# Sequence changes in a nanobody modelled against a DUF4176 domain-containing protein

The target was a DUF4176 domain-containing protein from Lactobacillales.

Target sequence: MTENNLEQLLSVGSVVYLKEGTLKVVVIARGQLVKLKENENKPTYFDYLGSLYPQGYDVDNRYYFNQEQIEKVVFPGYSDDEEQRYQVVLEEWKKANQDKYILMDEES

Starting nanobody, numbered sequentially along the chain: QVQLQESGGGLVQPGGSLRLSCAASGTGANLLYMGWYRQAPGKERELVASIKTGDRTKYAESVEGRFTISRDNVKNTLYLQMNSLKPEDTAMYYCRDLMRLSWGQGTQVTVSS

Co-folded model of the target and the binder:
Amino acid sequence: MTENNLEQLLSVGSVVYLKEGTLKVVVIARGQLVKLKENENKPTYFDYLGSLYPQGYDVDNRYYFNQEQIEKVVFPGYSDDEEQRYQVVLEEWKKANQDKYILMDEES
Amino acid sequence: QVQLQESGGGLVQPGGSLRLSCAASGTGANLLYMGWYRQAPGKERELVASIKTGDRTKYAESVEGRFTISRDNVKNTLYLQMNSLKPEDTAMYYCRDLMRLSWGQGTQVTVSS
């Protein structure tokens, strides 16, 4: 089984186990902004939106998580030059907009 | 559909104890990252306690030493043991799945002076 990808986010279609989880999760999207509380004026950033594999996306089947919560990569998703360019764009956006979101971490 | 249902609230005297439960049910239900929040009248919801992988817990300063969050992954039930209750602990208590970002319906805790 492949190790966690330490340098980049996993591509769409990647399948993982989460730490202490027993079910597989498929990566649906990256770089997600979500308000955790109705009254907050800044959203919280998550590396991933995923869903249970093999069922796939459903509004009631959403998991927001970050890189450090991944235990194992079962299958890395498709990746080509377009994906690599998107990863750069996402990282640049994150750096340029740090004042516009909150990070969910172990101390939140 | 995953649902969170709290129970165990009630009226209690200062210094008393309550144990809240939050049952998670439905396809994909799990307790990998969970929290208890509370909302007192006229105030915003605030995090009271959270628990994540490795049974790592965090507590709001106002409840540390008095409240204990725990879970039973076989029963898919999250708990909040509340000891040494004070009138300022009076609030609606909610469990929350911090990966799915979903809320329970809440259970009222009232500590009468």

All structures and outcomes were computed predictions, and none was measured by experiment.

## Trial 1: T to I at position 53

The T to I change at position 53 severely compromised predicted affinity for the target. In the starting design, which served as the first template, T53 of CDR2 lay against target K19 and E20. With isoleucine, the binder could not be placed reliably. Trading a hydroxyl for more hydrocarbon may have suited these charged neighbours poorly, and the change was dropped.

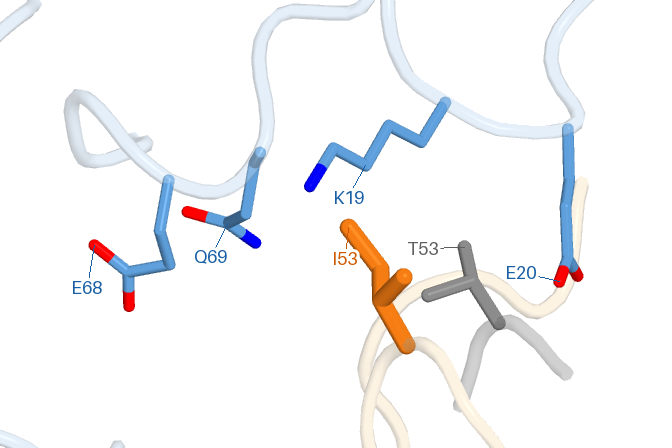
T to I at position 53 beside target K19, E20, E68 and Q69, with the old side chain gray, the new one orange and target residues blue. Dashes in these pictures mark polar contacts in a single prediction; a bond that most other predictions lack is treated as absent in the text.

## Trial 2: K to S at position 52 and T to S at position 53

With serine replacing both K52 and T53 in CDR2, the binder's modelled affinity fell sharply. In the template, K52 grazed target D105 and T53 met target K19 and E20. The variant had no dependable pose. The smaller side chains may have left the loop with too little reach, but their effects could not be separated. Neither was kept.

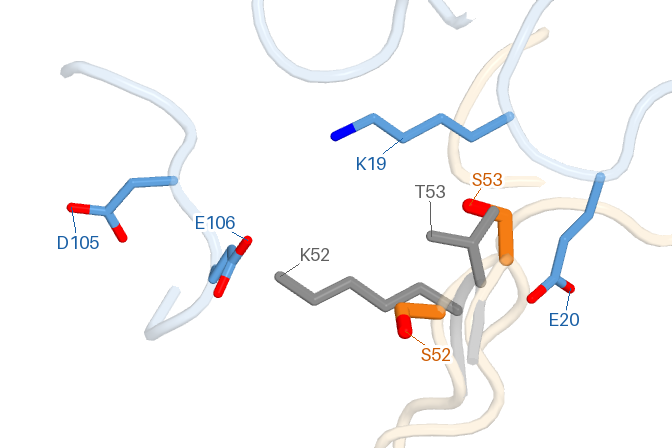
K to S at position 52 and T to S at position 53, overlaid on the template's pose near target K19, E20 and D105.

## Trial 3: T to S at position 27 and L to I at position 32

Where T to S at position 27 and L to I at position 32 were made, predicted affinity slipped. In the template's CDR1, T27 only brushed target L52 and Q55, while L32 rested against target L18, E20 and G21. The variant's placement was uncertain. Isoleucine branches closer to the backbone and may have fitted that patch less well, though neither change was tried alone. Both were discarded.

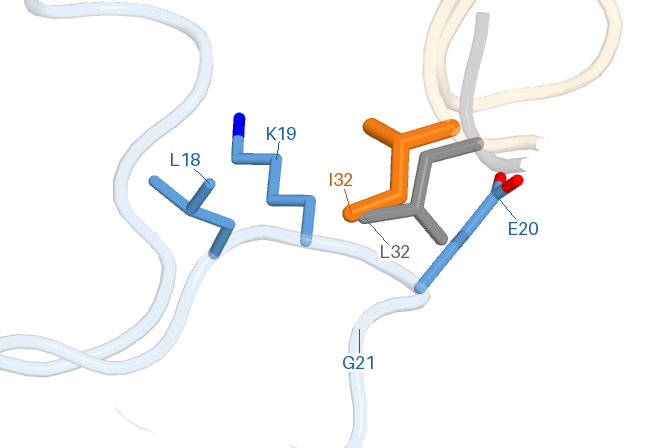
L to I at position 32, with target L18, K19, E20 and G21.

## Trial 4: R to K at position 96

The R to K change at position 96 greatly weakened computed affinity and was rejected. R96, in CDR3, had leaned on target L36 and hydrogen-bonded to its backbone. Lysine retained the charge, yet no trustworthy complex emerged, suggesting that positive charge alone did not account for arginine's fit.

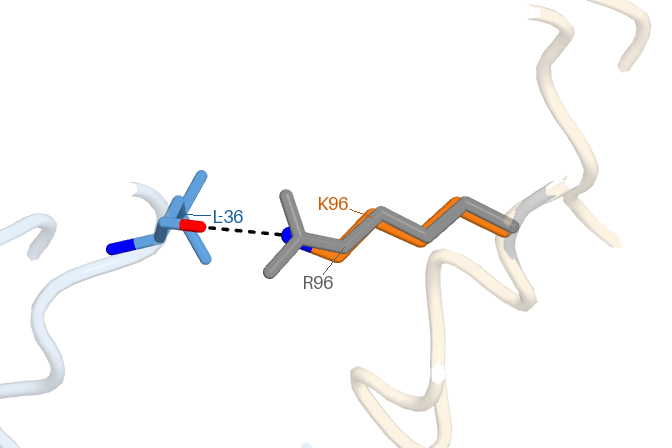
R to K at position 96, next to target L36.

## Trial 5: G to S at position 28 and N to R at position 30

With G to S at position 28 and N to R at position 30 introduced into CDR1, expected affinity fell steeply. In the template, the backbone of G28 hydrogen-bonded to target Y63, which N30 only skimmed. The variant found no convincing position. Glycine allows backbone shapes that other residues resist, so serine may have strained the loop, although this pair could not establish that. The template stood.

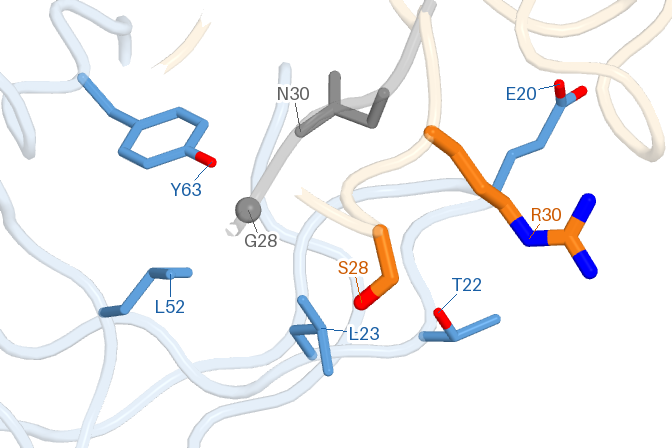
G to S at position 28 and N to R at position 30, overlaid on the template's pose near target E20, L23 and Y63.

## Trial 6: N to R at position 30 and R to S at position 96

Where N to R at position 30 was paired with R to S at position 96, predicted affinity was roughly preserved. Position 30 exchanged its faint contact with target Y63 for a hydrogen bond to the backbone of target E20, while S96 lost arginine's hold on target L36. Binder Q1 also reached target D60, and binder Y37 touched and hydrogen-bonded to target E38.

These gains may have offset the loss at position 96. Tolerance of R30 here also cast suspicion on S28 in trial 5. With no net gain, the pair was not adopted.

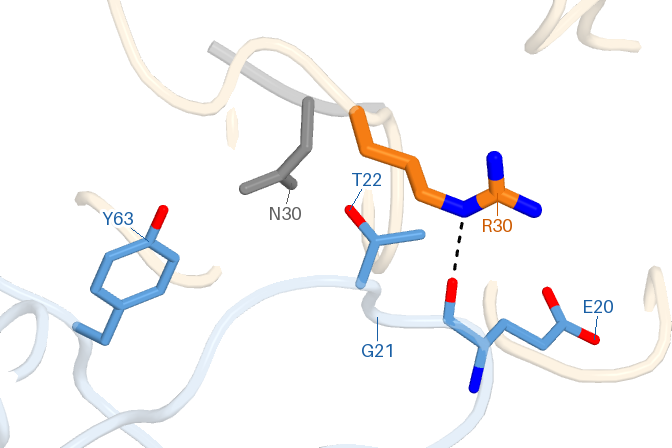
N to R at position 30, with target E20, G21, T22 and Y63.

## Trial 7: L to M at position 31 and K to R at position 52

Together, L to M at position 31 and K to R at position 52 boosted predicted affinity. Position 31, in CDR1, made no lasting target contact with either side chain. In CDR2, K52 had scarcely reached target D105, whereas R52 formed salt bridges with target E68 and D105. Binder Q1 also met target D60, and framework E44 hydrogen-bonded to target N39.

Arginine's broad charged head can span neighbouring carboxylates, which offered a plausible explanation, but a contribution from M31 could not be excluded. Both changes entered the template.

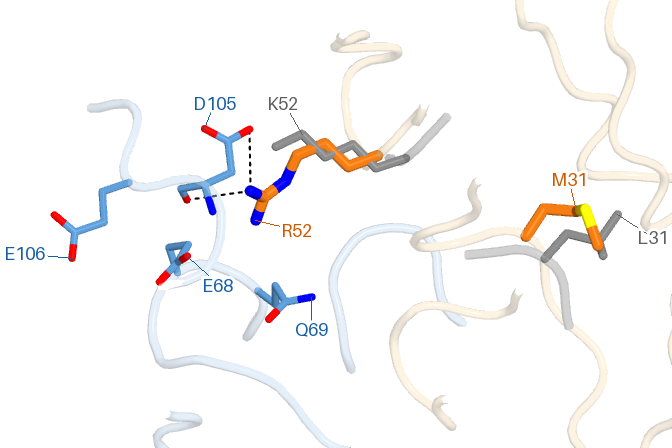
K to R at position 52 and L to M at position 31, with target E68, Q69, D105 and E106.

## Trial 8: T to E at position 53

With T to E introduced at position 53, the binder's modelled affinity rose, and this variant became the template. T53 had touched target K19 and E20, while E53 lay against K19 alone. A negative side chain may have complemented that lysine, although no salt bridge was seen. In the new template, binder R52 no longer showed its salt bridges and only grazed target E68 and Q69.

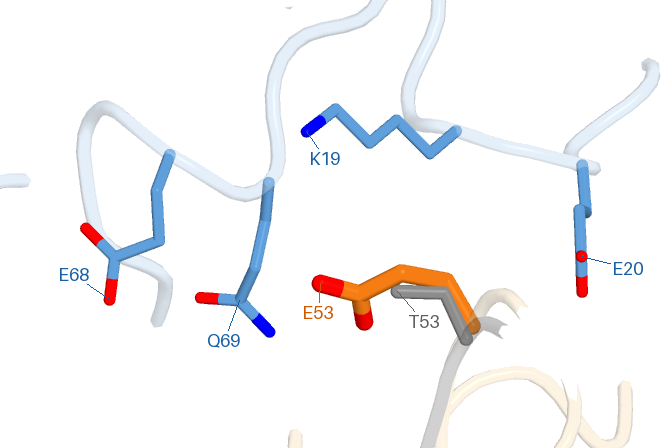
T to E at position 53, with target K19, E20, E68 and Q69.

## Trial 9: G to Q at position 28 and Y to K at position 33

Where G to Q at position 28 and Y to K at position 33 were made, computed affinity plunged. The template's CDR1 had a backbone hydrogen bond from G28 to target Y63, and its Y33 sat against target M104. No credible pose remained. Loss of glycine's flexibility or a charge beside the nonpolar methionine could each have contributed. Neither change was retained.

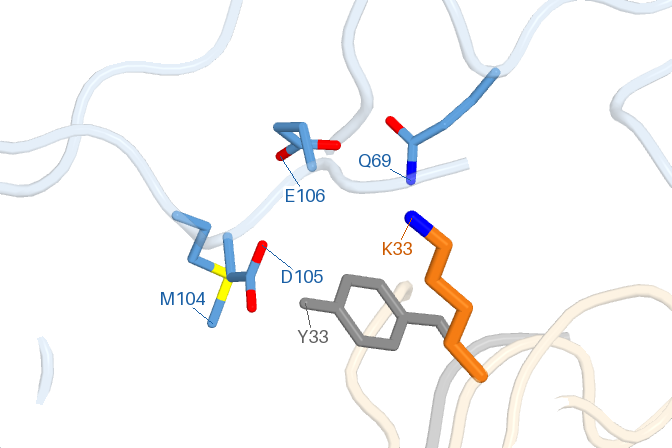
Y to K at position 33, with target Q69, M104, D105 and E106.

## Trial 10: G to H at position 28 and Y to T at position 33

The changes G to H at position 28 and Y to T at position 33 badly compromised predicted affinity and were set aside. They altered the same binder residues that had met target Y63 and M104, and the complex was again poorly defined. Histidine may have crowded the loop, and threonine offered less surface than an aromatic ring. Because position 28 changed too, the importance of Y33 stayed unresolved.

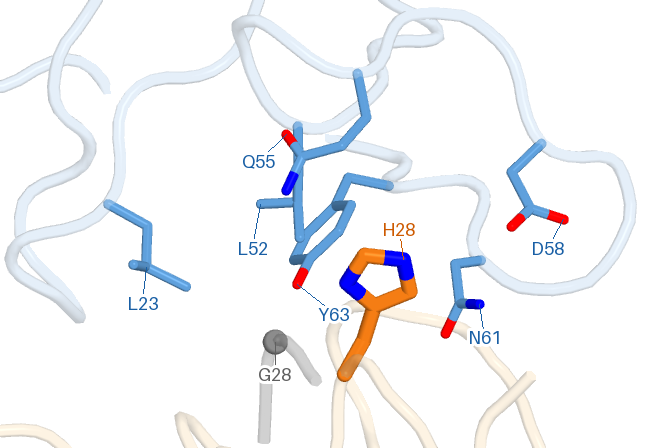
G to H at position 28, with target L23, L52, Q55 and Y63.

## Trial 11: R to T at position 52

With R to T introduced at position 52, expected affinity fell far below the template's, so arginine stayed. The variant could not be positioned with confidence. R52 had made only glancing contact with target E68 and Q69, too little to explain so large a loss. Longer-range attraction to this acidic part of the target may have mattered.

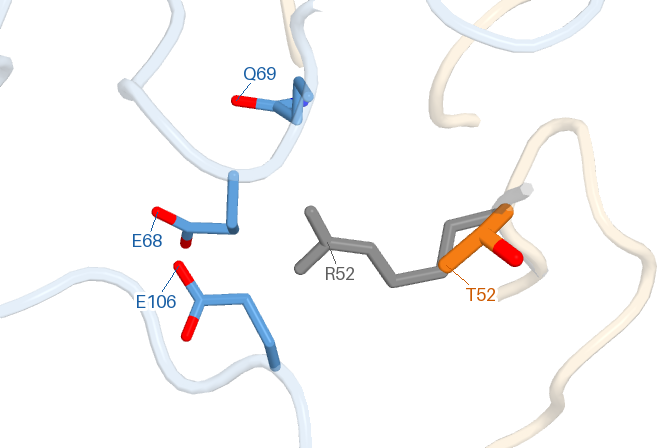
R to T at position 52, overlaid on the template's pose near target E68, Q69 and E106.

## Trial 12: G to N at position 28

Where G to N was made at position 28, predicted affinity dropped heavily. N28 still hydrogen-bonded to target Y63, as the glycine backbone had, but the binder shifted. Its L32 left target L18 and G21, and its Y33 left target M104. New contacts gathered at target E106: hydrogen bonds from binder Y33 and Y37, the latter to the backbone, and packing by binder L47.

This single change suggested that the original pose had little tolerance for a side chain at position 28. Glycine was kept.

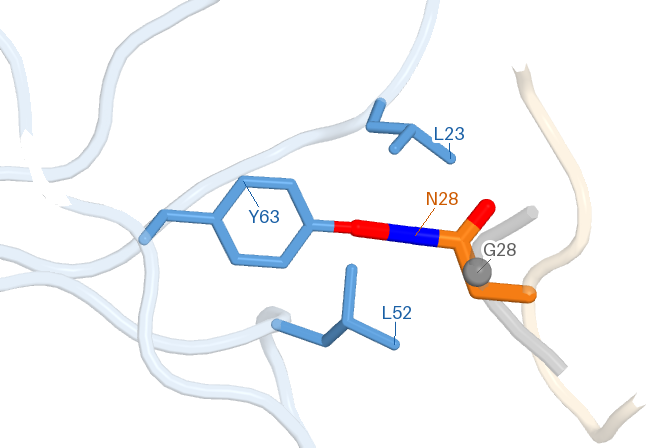
G to N at position 28, with target L23, L52 and Y63.

## Trial 13: K to T at position 58

The K to T change at position 58 reduced modelled affinity and was not carried forward. K58, in CDR2, had formed a salt bridge with target D105 and rested against target S108. T58 made no persistent contact, probably because it lacked both lysine's length and its charge.

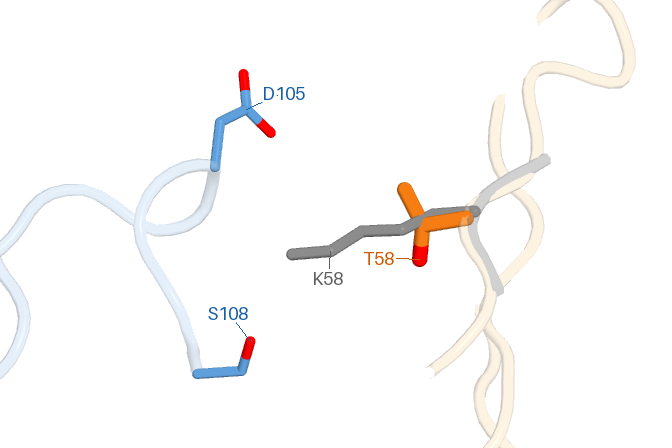
K to T at position 58, with target D105 and S108.

## Trial 14: R to I at position 100

With R to I introduced at position 100, predicted affinity held about steady. R100, in CDR3, had both pressed against target Y63 and hydrogen-bonded to it. I100 kept only the packing, and binder M99 lost contact with target F65. Covering the tyrosine ring appeared to matter more than the hydrogen bond. The template retained R100.

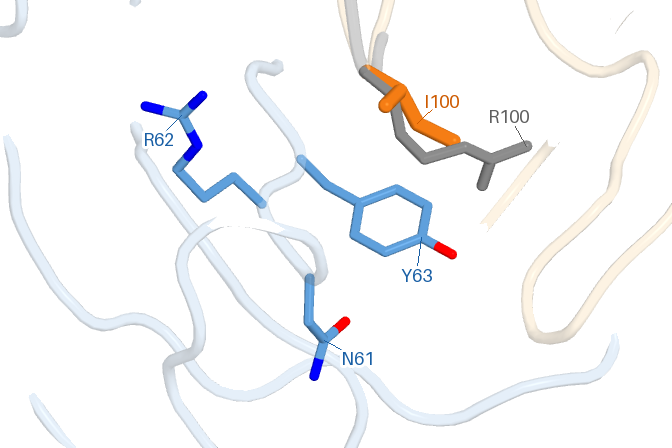
R to I at position 100, with target N61, R62 and Y63.

## Trial 15: L to F at position 101

Where L to F was made at position 101, computed affinity slipped. L101 of CDR3 had nestled among target V34, L36, F46 and Y64. F101 lost V34, kept the others and reached target M104. The larger, flat ring apparently matched this hydrophobic patch less well than branched leucine, which stayed in the template.

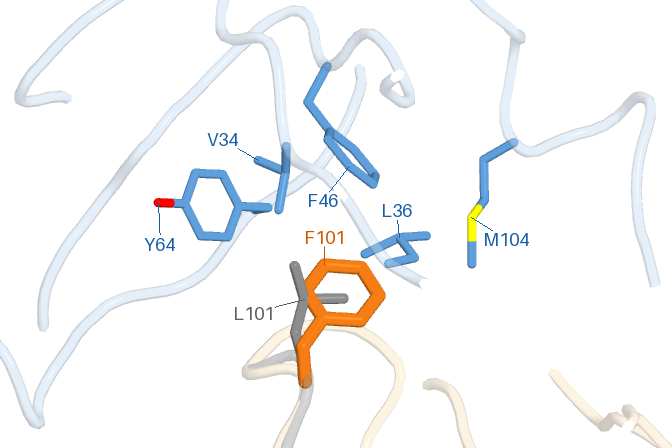
L to F at position 101, with target V34, L36, F46, Y64 and M104.

## Trial 16: K to I at position 58 and R to F at position 96

Combining K to I at position 58 with R to F at position 96 severely compromised predicted affinity. I58 gave up the salt bridge to target D105 and the contact with target S108. F96 lay against target L36, but its ring could not replace arginine's hydrogen bond to that backbone. Binder Y33 moved from target M104 to Q69, and binder L32 lost target L18. The two polar losses may have added up, though their shares were unknown. Both changes were dropped.

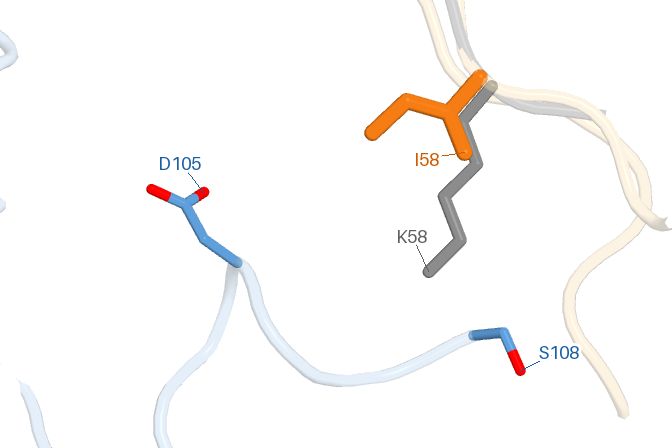
K to I at position 58, with target D105 and S108.

## Trial 17: R to S at position 52 and E to T at position 53

With R to S at position 52 and E to T at position 53 introduced, modelled affinity fell sharply, and the template stood. R52 had skimmed target E68 and Q69, and E53 had touched target K19, but the variant had no reliable placement. It differed from the well-placed design of trial 7 only by S52, which pointed to the missing arginine as the main cause.

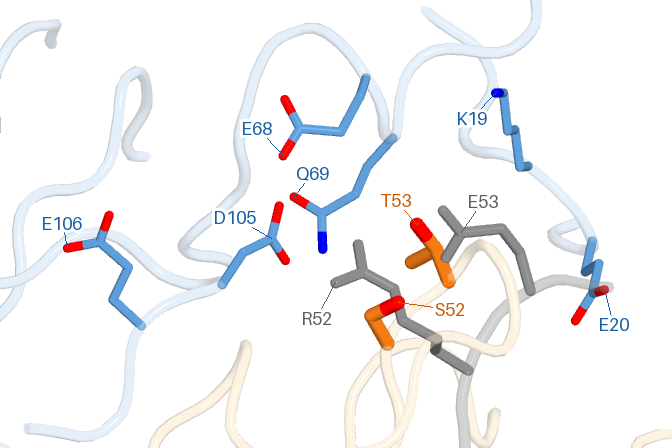
R to S at position 52 and E to T at position 53, with target K19, E20, E68, Q69 and D105.

## Trial 18: K to V at position 58

Where K to V was made at position 58, expected affinity declined. Lysine's salt bridge to target D105 and its contact with target S108 gave way to a marginal approach to target E107. As with threonine, a short, neutral side chain seemed unable to engage this acidic stretch. K58 remained.

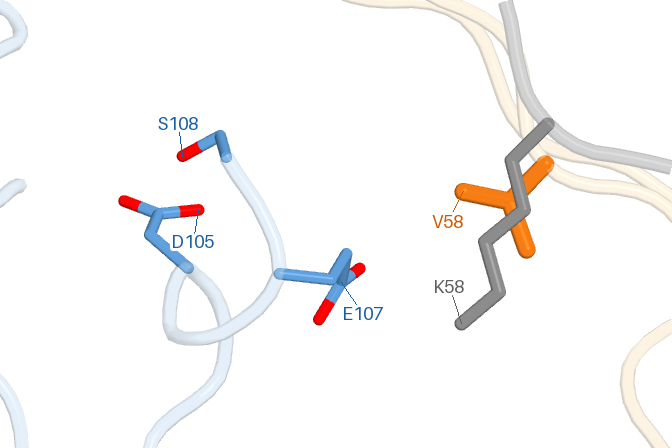
K to V at position 58, with target D105, E107 and S108.

## Trial 19: R to F at position 52

The R to F change at position 52 greatly lowered predicted affinity and was rejected. Where R52 had lightly touched target E68 and Q69, phenylalanine left the binder's position unresolved. Those light contacts did not explain the loss, but a bulky neutral residue fared as poorly as small ones, suggesting that charge mattered more than size.

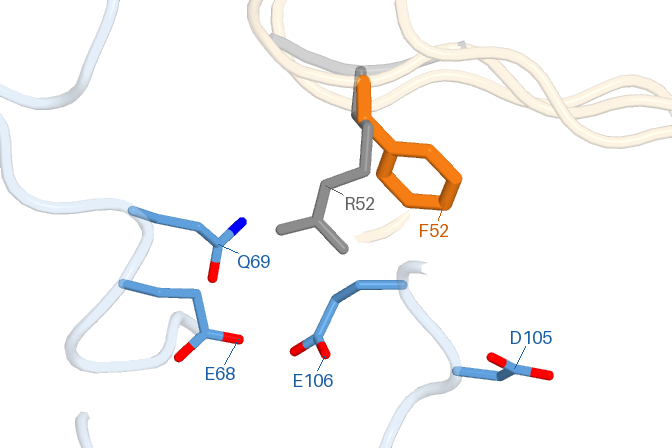
R to F at position 52, overlaid on the template's pose near target E68, Q69, D105 and E106.

## The final design

The best design came from trial 8 and carried L to M at position 31, K to R at position 52 and T to E at position 53. Its predicted affinity was far better than that of the start, and its interface was modelled with moderate confidence.

Final sequence: QVQLQESGGGLVQPGGSLRLSCAASGTGANMLYMGWYRQAPGKERELVASIREGDRTKYAESVEGRFTISRDNVKNTLYLQMNSLKPEDTAMYYCRDLMRLSWGQGTQVTVSS

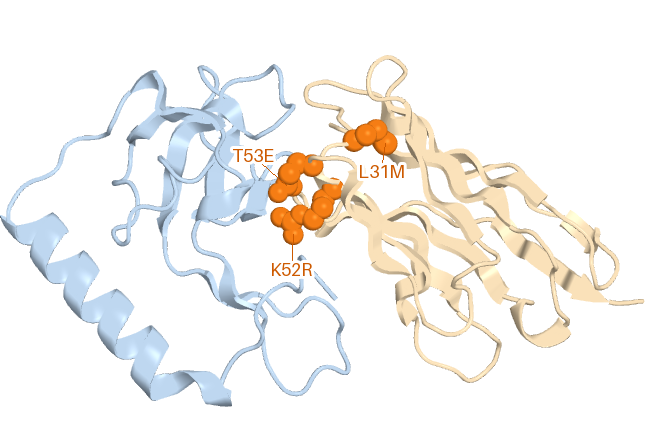
The whole final complex, with the target pale blue, the binder pale orange and side chains that differ from the start as orange spheres.

## What the predictions favored for this target

In CDR2, the predictions favored charges complementary to the target: R52 near target E68, K58 paired with target D105, and E53 beside target K19. Every variant with a neutral residue at position 52 or 58 lost predicted affinity, as did the one with isoleucine at 53.

In CDR3, they favored leucine over phenylalanine at position 101, against target V34, L36, F46 and Y64. Position 100 accepted arginine or isoleucine against target Y63. Arginine was the safest choice at 96, where it bonded to the backbone of target L36, although serine was tolerated alongside R30. Binder M99, paired backbone to backbone with target Y64, and binder G54 and R71, both engaging target E20, also carried the modelled interface but were never varied.

In CDR1, they favored glycine at position 28, with its backbone bonded to target Y63. Evidence for keeping L32 against target L18 and an aromatic Y33 against target M104 was weaker, since these changed only in pairs. The clearest things to avoid were a side chain at position 28 and the loss of positive charge at 52 or 58.